# Minibinder variants against a Bacillales integron-associated protein

The target was an integron-associated effector binding protein domain-containing protein from Bacillales.

Target sequence: MSEQNVVNIENLWTTRTERLGNRLLIGVQNQLPQSYEEEQQLFATLEARRSEIQNLTMDNNTYMVIHDDGSRMTVARLVSRVSDVPAGMVSLALPEEEYAVFRFEEKYICTFWQYFCDHEHHQKYGINTVKARFETFNDTLQPNGITEIYYPKE

Starting binder sequence: MKIKMGKTQAVLVVKTKDGYKFQLPFETGENYGKIYTAKTLEEVIEIIKEKAKNAKAYPLSSGFYGKSPRPLFDDEDKNLEEIEIEFED

The two are predicted to dock like this:
Amino acid sequence: MSEQNVVNIENLWTTRTERLGNRLLIGVQNQLPQSYEEEQQLFATLEARRSEIQNLTMDNNTYMVIHDDGSRMTVARLVSRVSDVPAGMVSLALPEEEYAVFRFEEKYICTFWQYFCDHEHHQKYGINTVKARFETFNDTLQPNGITEIYYPKE
Amino acid sequence: MKIKMGKTQAVLVVKTKDGYKFQLPFETGENYGKIYTAKTLEEVIEIIKEKAKNAKAYPLSSGFYGKSPRPLFDDEDKNLEEIEIEFED
Repeated sequence: MSEQNVVNIENLWTTRTERLGNRLLIGVQNQLPQSYEEEQQLFATLEARRSEIQNLTMDNNTYMVIHDDGSRMTVARLVSRVSDVPAGMVSLALPEEEYAVFRFEEKYICTFWQYFCDHEHHQKYGINTVKARFETFNDTLQPNGITEIYYPKE
Repeated sequence: MKIKMGKTQAVLVVKTKDGYKFQLPFETGENYGKIYTAKTLEEVIEIIKEKAKNAKAYPLSSGFYGKSPRPLFDDEDKNLEEIEIEFED
């Protein structure tokens, strides 16, 4: 068992600002999961059906988007245009937006969300909780135990 | 490509005047965000082991917000200690 001093919770993440253009996503959607299994089912379904998605870009990220005022989750891939949406899937458009991007070790993911359940912390970082926010998953971040969460600013 | 959360989670523990307070990252439902207290770090570890005994899942990336949150951490919490938990299976 390893024990370490962590001086300040905000030192667990770094932040940067990124402006991202429009993003067209195709994937699987449900109400916000209430269990790990429900969350993993979305990822597993998307992976099993990935080949059905037309117009995939070279962007290899899987996007886990929390949207509709925090009530819905969509797990999706980036496409260059929306043509045929497979049965049981949805399309989701994220508008051009400026994001505060939080980068931290994956083992702190629950600490991050618990910290940001406080509205004063939203105001401190100038982040919007009504607009869609997302986490990215790829072959670089998670294999290195790193996560990045995109919160729209304002 | 298959992406999932790792099996290691950090429990952050705030030192208080009378001991320690902490939350468990693997708890859900009615226990989401529950604040535990203990007098010693040894007791903290014992509580973690007992509560994790039957934990079968990592916490959600999205978090659970079905209850009024009980934030453990605020801007004044400067004396945090970390305990790592590796889940088996």

All structures and binding changes here were computed, not measured, and reflect how a model judged each variant's interface.

## Round 1: A57P

A57P improved predicted binding relative to the starting design and became the parent. In this binder loop, alanine and proline both lay against target Tyr36, so proline may have helped by stiffening the backbone. Elsewhere, binder Met5 gained a backbone hydrogen bond to that tyrosine and packing against target Phe43 and Phe137, while binder Pro69 left target Cys117.

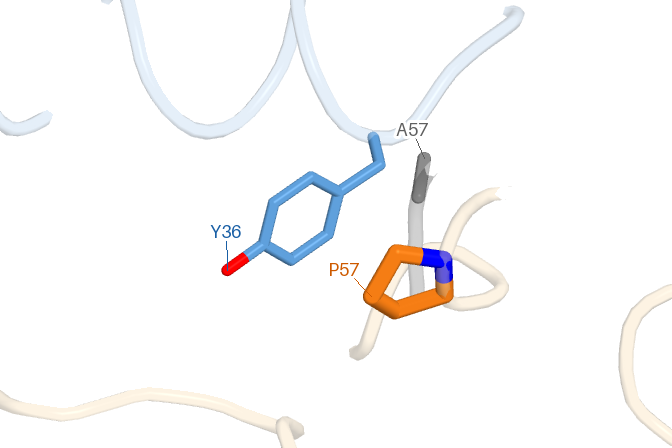
A57P beside target Tyr36, with the old side chain gray, the new one orange and target residues blue. The close-ups each come from a single predicted structure, whose polar contacts are dashed; some don't hold up in repeat predictions, and the text doesn't count them.

## Round 2: Q9E

With Q9E, predicted affinity fell, and the parent stood. Either side chain, on the binder's first strand, only grazed target Lys107 and Cys110; the new carboxylate made no salt bridge with the lysine. Binder Pro59 gained contact with target Glu39, but binder Gly6 lost its backbone hydrogen bond to target Glu106, which may have been the greater cost.

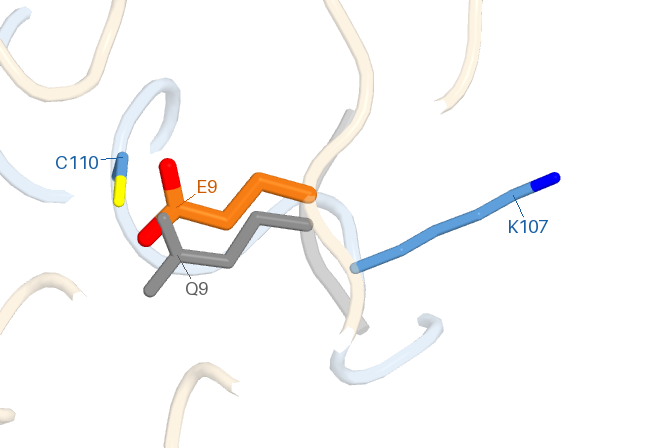
Q9E with target Lys107 and Cys110.

## Round 3: Y58L and F64W

Y58L with F64W was predicted to favor binding, and both were carried forward. Neither loop residue offered an obvious explanation. Binder Tyr58 had rested on target Cys110, which leucine merely brushed, and Trp64 just reached target Leu32 where phenylalanine had no steady partner. The benefit may have been indirect: although some contacts were lost, binder Gln23 and Phe73 settled against target Gln114, and Phe73 also met target Thr111.

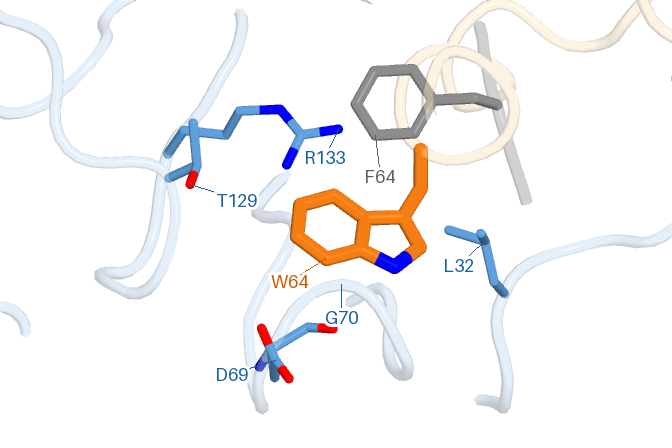
F64W near target Leu32 and Arg133, with the old binder laid onto the new pose.

## Round 4: W64F

The reversal W64F left predicted binding essentially unchanged, so the parent kept Trp64. The restored phenylalanine nestled against target Ile66, Trp113, Arg133 and Tyr151, yet did no better than the glancing tryptophan. Since either ring served, Y58L was probably the useful mutation in the previous round.

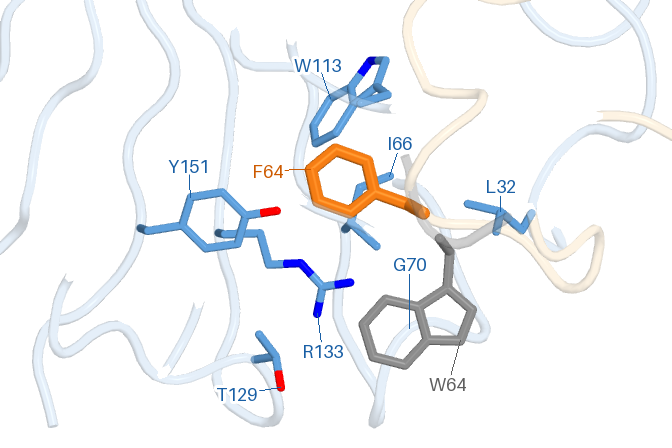
W64F among target Leu32, Ile66, Trp113, Arg133 and Tyr151.

## Round 5: G6S and L58Y

With G6S and L58Y, modelled affinity dropped, and the pair was set aside. Binder Ser6 met target Glu106, where glycine had no stable contact, and Tyr58 returned to target Cys110. However, binder Gln23 and Phe73 both let go of target Gln114. Those contacts had arrived along with Leu58, making the bulkier tyrosine the likelier culprit, though this round did not separate the two.

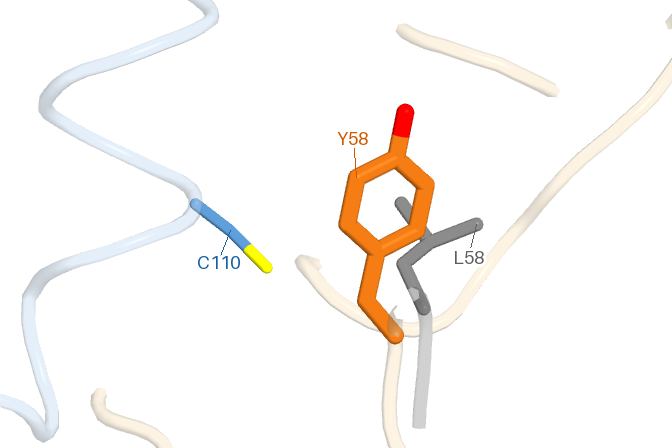
L58Y beside target Cys110.

## Round 6: S62M, G66V and L80N

Together, S62M, G66V and L80N were computed to be unfavorable for binding and were not kept. Binder loop positions 62 and 66 skimmed the target both before and after. On the binder's fourth strand, Leu80 had leaned on target Ile9, whereas asparagine lay against target Asn5. Binder Leu12 also lost target Tyr108 and Thr111. Poorer hydrophobic packing was a plausible cause, with no single mutation proven responsible.

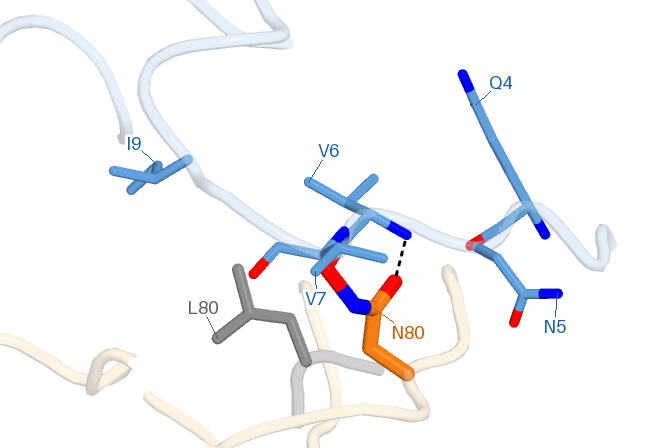
L80N with target Asn5, Val6 and Ile9.

## Round 7: K4N and S61Y

K4N with S61Y weakened predicted binding, leaving the parent in place. Binder position 4 went from no steady contact to a marginal one. Binder Tyr61 spread across target Leu32, Pro33, Ile66 and Met73 and kept the backbone hydrogen bond to target Glu39, but gave up serine's side-chain bond to it. The added packing apparently did not repay that loss and the release of target Gln114 by binder Gln23 and Phe73.

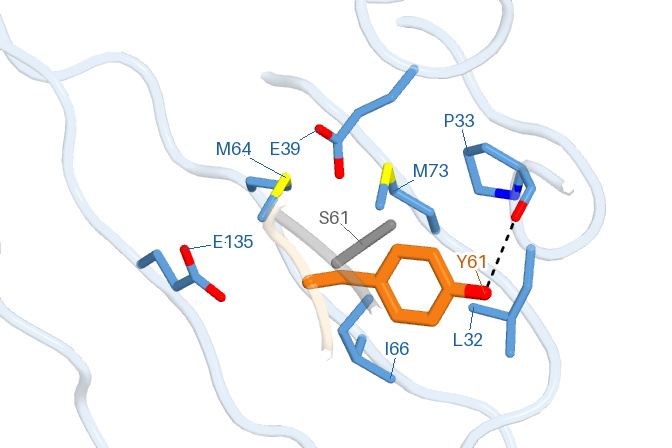
S61Y among target Leu32, Pro33, Glu39, Ile66 and Met73.

## Round 8: L60V

With L60V, expected affinity fell, so leucine stayed. This binder loop residue kept its backbone hydrogen bonds to target Glu39 and Trp113, but traded packing against target Glu39 and Phe137 for Ile109. Valine was probably too short to fill the site. Binder Phe73 also came away from target Gln114 and Tyr115.

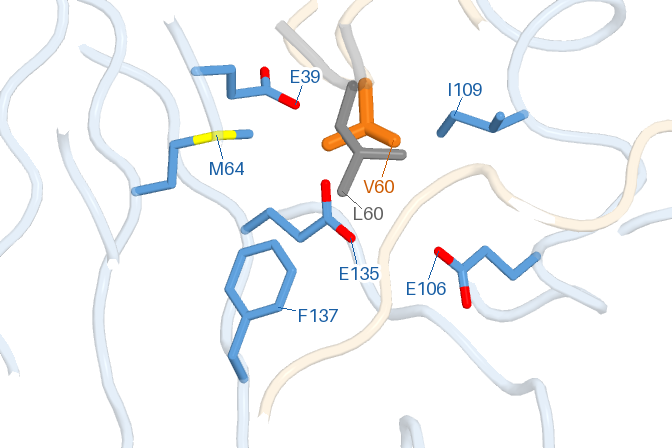
L60V with target Glu39, Ile109 and Phe137.

## Round 9: P59L and W64N

The predicted effect of P59L and W64N on binding was unfavorable, and neither was retained. Binder Leu59 covered the same target residues as proline, Ser35, Tyr36 and Glu39, while Asn64 lost even tryptophan's light touch on target Leu32. These contacts explained little; a looser loop or the missing aromatic ring could each have contributed.

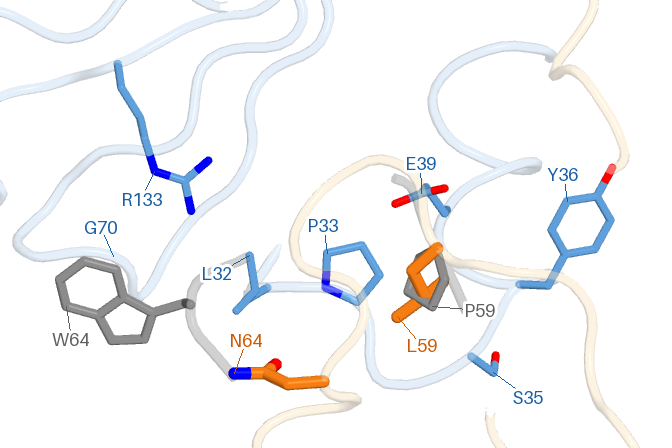
P59L and W64N with target Leu32, Ser35, Tyr36 and Glu39.

## Round 10: L12D, P57V and G63M

L12D, P57V and G63M greatly weakened predicted binding and were discarded. The variant could not be placed reliably on the target, so there were no new contacts to read. In the parent, Leu12 had sat against target Tyr108 and Thr111, Pro57 against target Tyr36, and Gly63 near target Trp113 and Arg133. Putting a charge in leucine's place would likely be costly, but either loop mutation could also have hurt.

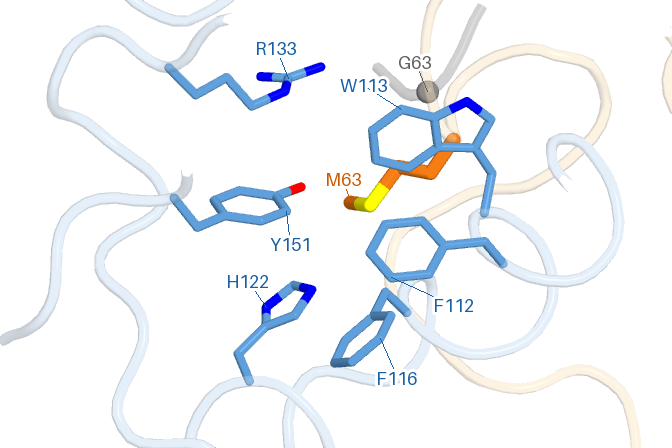
G63M near target Trp113, Arg133 and Tyr151, with the variant laid onto the parent's pose.

## Round 11: Y65F

With Y65F, predicted affinity stayed about where it was, and the parent kept tyrosine. Removing the hydroxyl cost this binder loop residue its hydrogen bond to the backbone of target Pro33, leaving the ring in faint contact with target Cys117. That bond was either dispensable or offset by new packing between binder Ser62 and target Trp113.

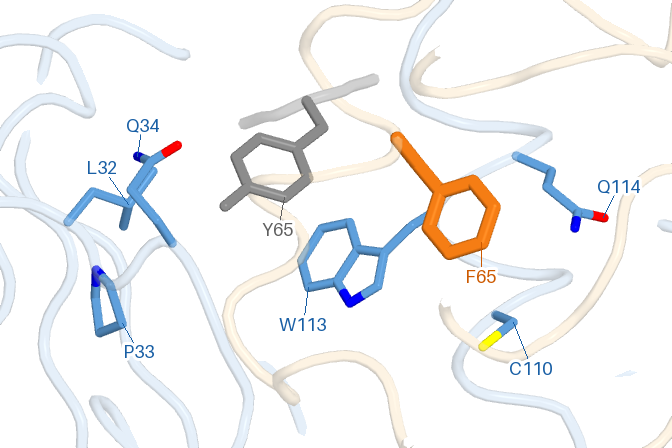
Y65F with target Leu32, Pro33, Gln34 and Trp113.

## Round 12: K4H, G63V and N79L

K4H, G63V and N79L proved unfavorable for modelled binding and went no further. All three binder positions had been at most loosely engaged. Now His4 brushed target Tyr36, Val63 pressed on target Trp113, and Leu79 paired backbones with target Val6 and packed against it. But the binder shifted, losing contacts with target Thr111 and Gln114, which may have outweighed the gains.

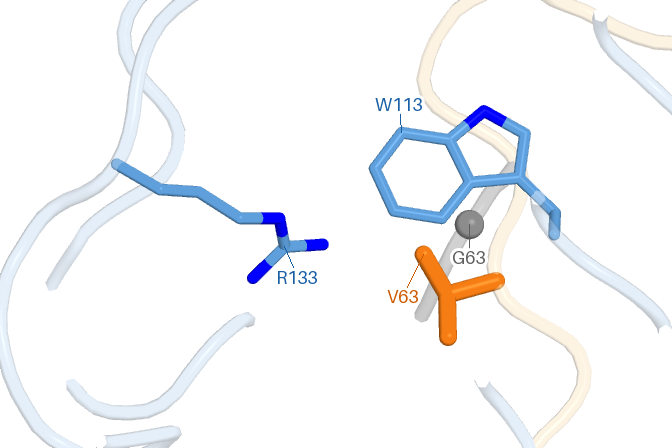
G63V beside target Trp113 and Arg133.

## Round 13: Q23L

Q23L weakened computed binding relative to the parent, which was retained. Both side chains lay against target Gln114, but with leucine, binder Phe73 lost target Gln114 and Tyr115, and binder Asp75 lost its hydrogen bond to that tyrosine. A polar amide in this binder loop seemed a better neighbor for the target's glutamine than a hydrocarbon.

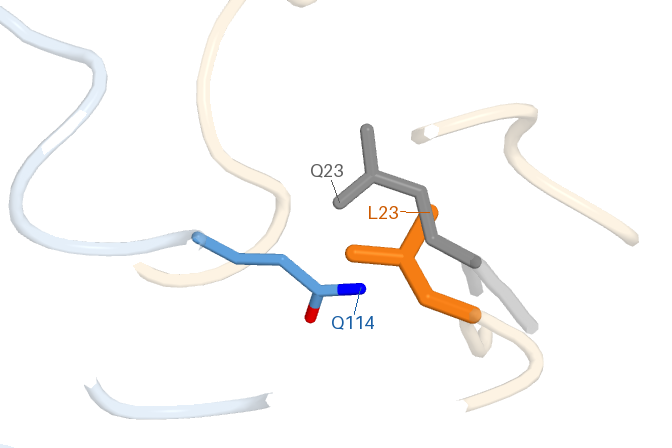
Q23L beside target Gln114.

## Round 14: G6S, L60H and W64F

With G6S, L60H and W64F, predicted affinity rose, and all three entered the parent. Binder His60 preserved leucine's backbone hydrogen bonds, packed among target Met64, Ile109 and Phe137, and added hydrogen bonds to target Glu106 and Glu135. An imidazole suits such a partly greasy, partly acidic site.

Binder Ser6 gained packing and a backbone hydrogen bond with target Glu106, and Phe64 lodged against target Leu32, Ile66, Trp113 and Arg133, where tryptophan had hardly engaged. W64F alone had been neutral, which pointed toward histidine or serine, but neither was tested by itself.

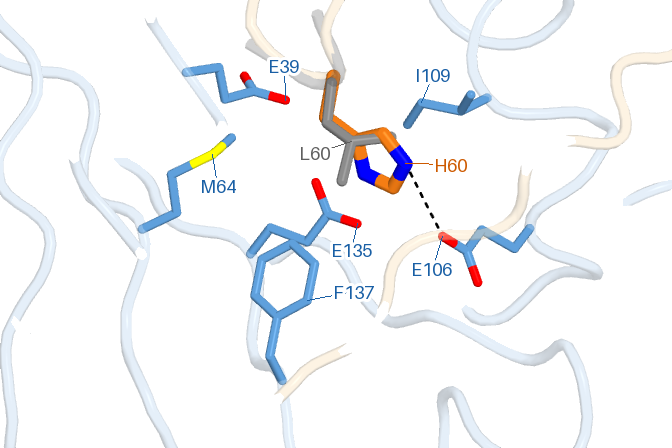
L60H among target Met64, Glu106, Ile109, Glu135 and Phe137.

## Round 15: L12P and K67R

L12P with K67R was predicted to be strongly unfavorable for binding and was rejected. Binder position 67 had no lasting target contact as either residue. Binder Pro12 lost leucine's packing against target Tyr108 and scarcely reached Thr111, while binder Phe73 left target Thr111 and Gln114. Proline lacks the amide hydrogen used in strand pairing, making it the more likely cause.

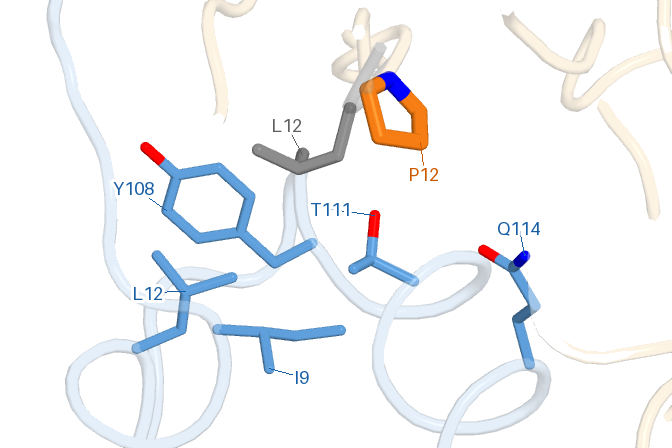
Binder L12P with target Tyr108, Thr111 and Gln114.

## Round 16: M1E and G63V

M1E and G63V weakened predicted binding, and the parent stood. Binder Met1 had rested against target Asp139; glutamate only skirted target Asp139 and Glu47, perhaps repelled by their charge. Binder Val63, like glycine, made only slight contact, but neighboring Phe64 lost target Leu32 and Ile66, suggesting a disturbed loop. Either mutation could have been responsible.

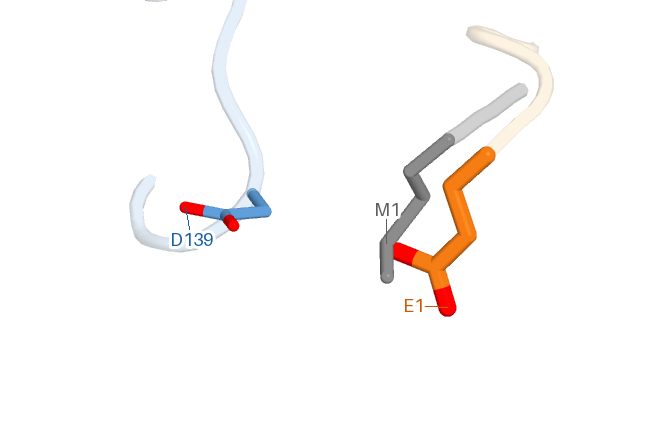
M1E beside target Asp139.

## Round 17: I3V, P59V and D75Q

With I3V, P59V and D75Q, expected affinity fell sharply, and none was kept. Binder Val3 preserved isoleucine's contacts with target Thr62 and Phe137 and added Phe43. Binder Val59, however, loosened proline's hold on target Ser35, Tyr36 and Glu39, and neutral Gln75 forfeited the salt bridge to target Lys124. These last two looked the more damaging, although neither was isolated.

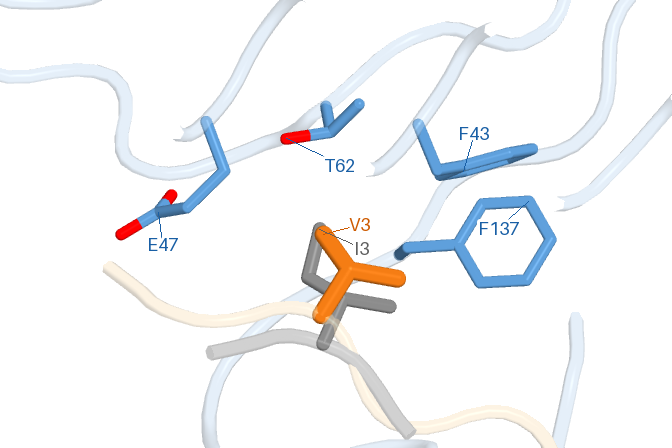
I3V with target Phe43, Thr62 and Phe137.

## Round 18: L12Y

L12Y was computed to be strongly unfavorable for binding, so leucine remained. On the binder's first strand, tyrosine still contacted target Tyr108 and Thr111 and also reached the target's own Leu12. Yet binder Gln23 lost target Gln114, and binder Phe73 lost target Gln114 and Tyr115. The larger ring probably fitted poorly and pushed the adjoining surfaces apart.

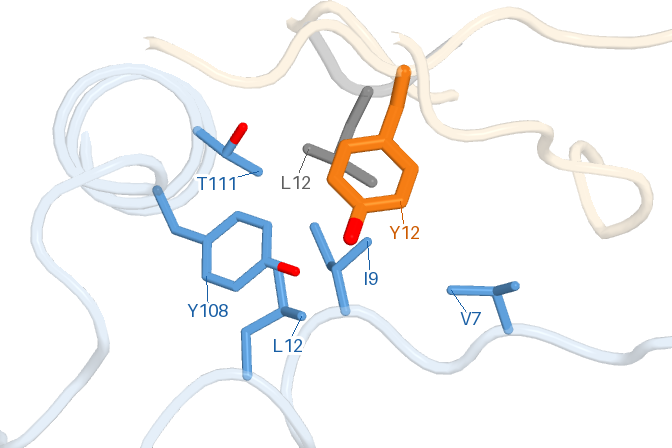
Binder L12Y among target Ile9, Leu12, Tyr108 and Thr111.

## The best design

The round 14 variant ranked best, with predicted binding far better than the start. It carried G6S, A57P, Y58L and L60H, position 64 having returned to phenylalanine.

Final binder sequence: MKIKMSKTQAVLVVKTKDGYKFQLPFETGENYGKIYTAKTLEEVIEIIKEKAKNAKPLPHSSGFYGKSPRPLFDDEDKNLEEIEIEFED

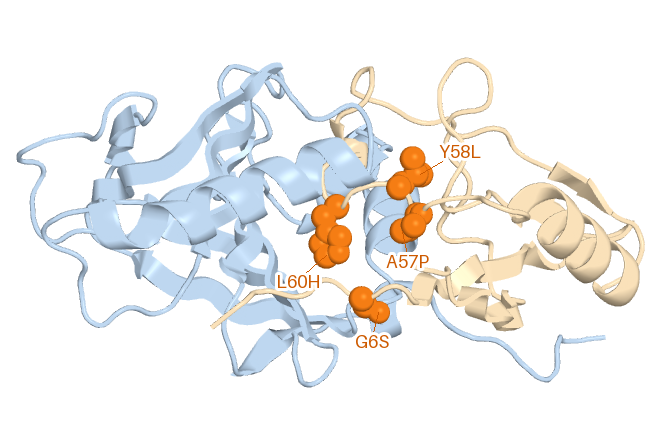
The final complex, with the target pale blue, the binder pale orange and side chains that differ from the start as orange spheres.

## What this target wants from a binder

The predictions favored a closely fitted binder loop, with Pro57 and probably Pro59 against target Tyr36, leucine over tyrosine at 58, and an aromatic ring at 64. Binder position 60 appeared to need more reach than valine offered. The best design placed histidine there, bonding to target Glu106 and Glu135, in combination with serine at binder position 6.

Along the target helix bearing Thr111, Gln114 and Tyr115, the predictions favored leucine at binder position 12, glutamine at 23 and an undisturbed Phe73. Binder Asp75 supplied a salt bridge to target Lys124, and binder Glu82 and Glu84, never varied, paired with target Lys107.

They disfavored tyrosine at binder position 12 and, on evidence from combined mutations, aspartate or proline there, replacements for Gly63, and a bulky ring in place of Ser61. Extra local contact often failed to improve predicted binding when it came with a looser hold on the helix around target Gln114.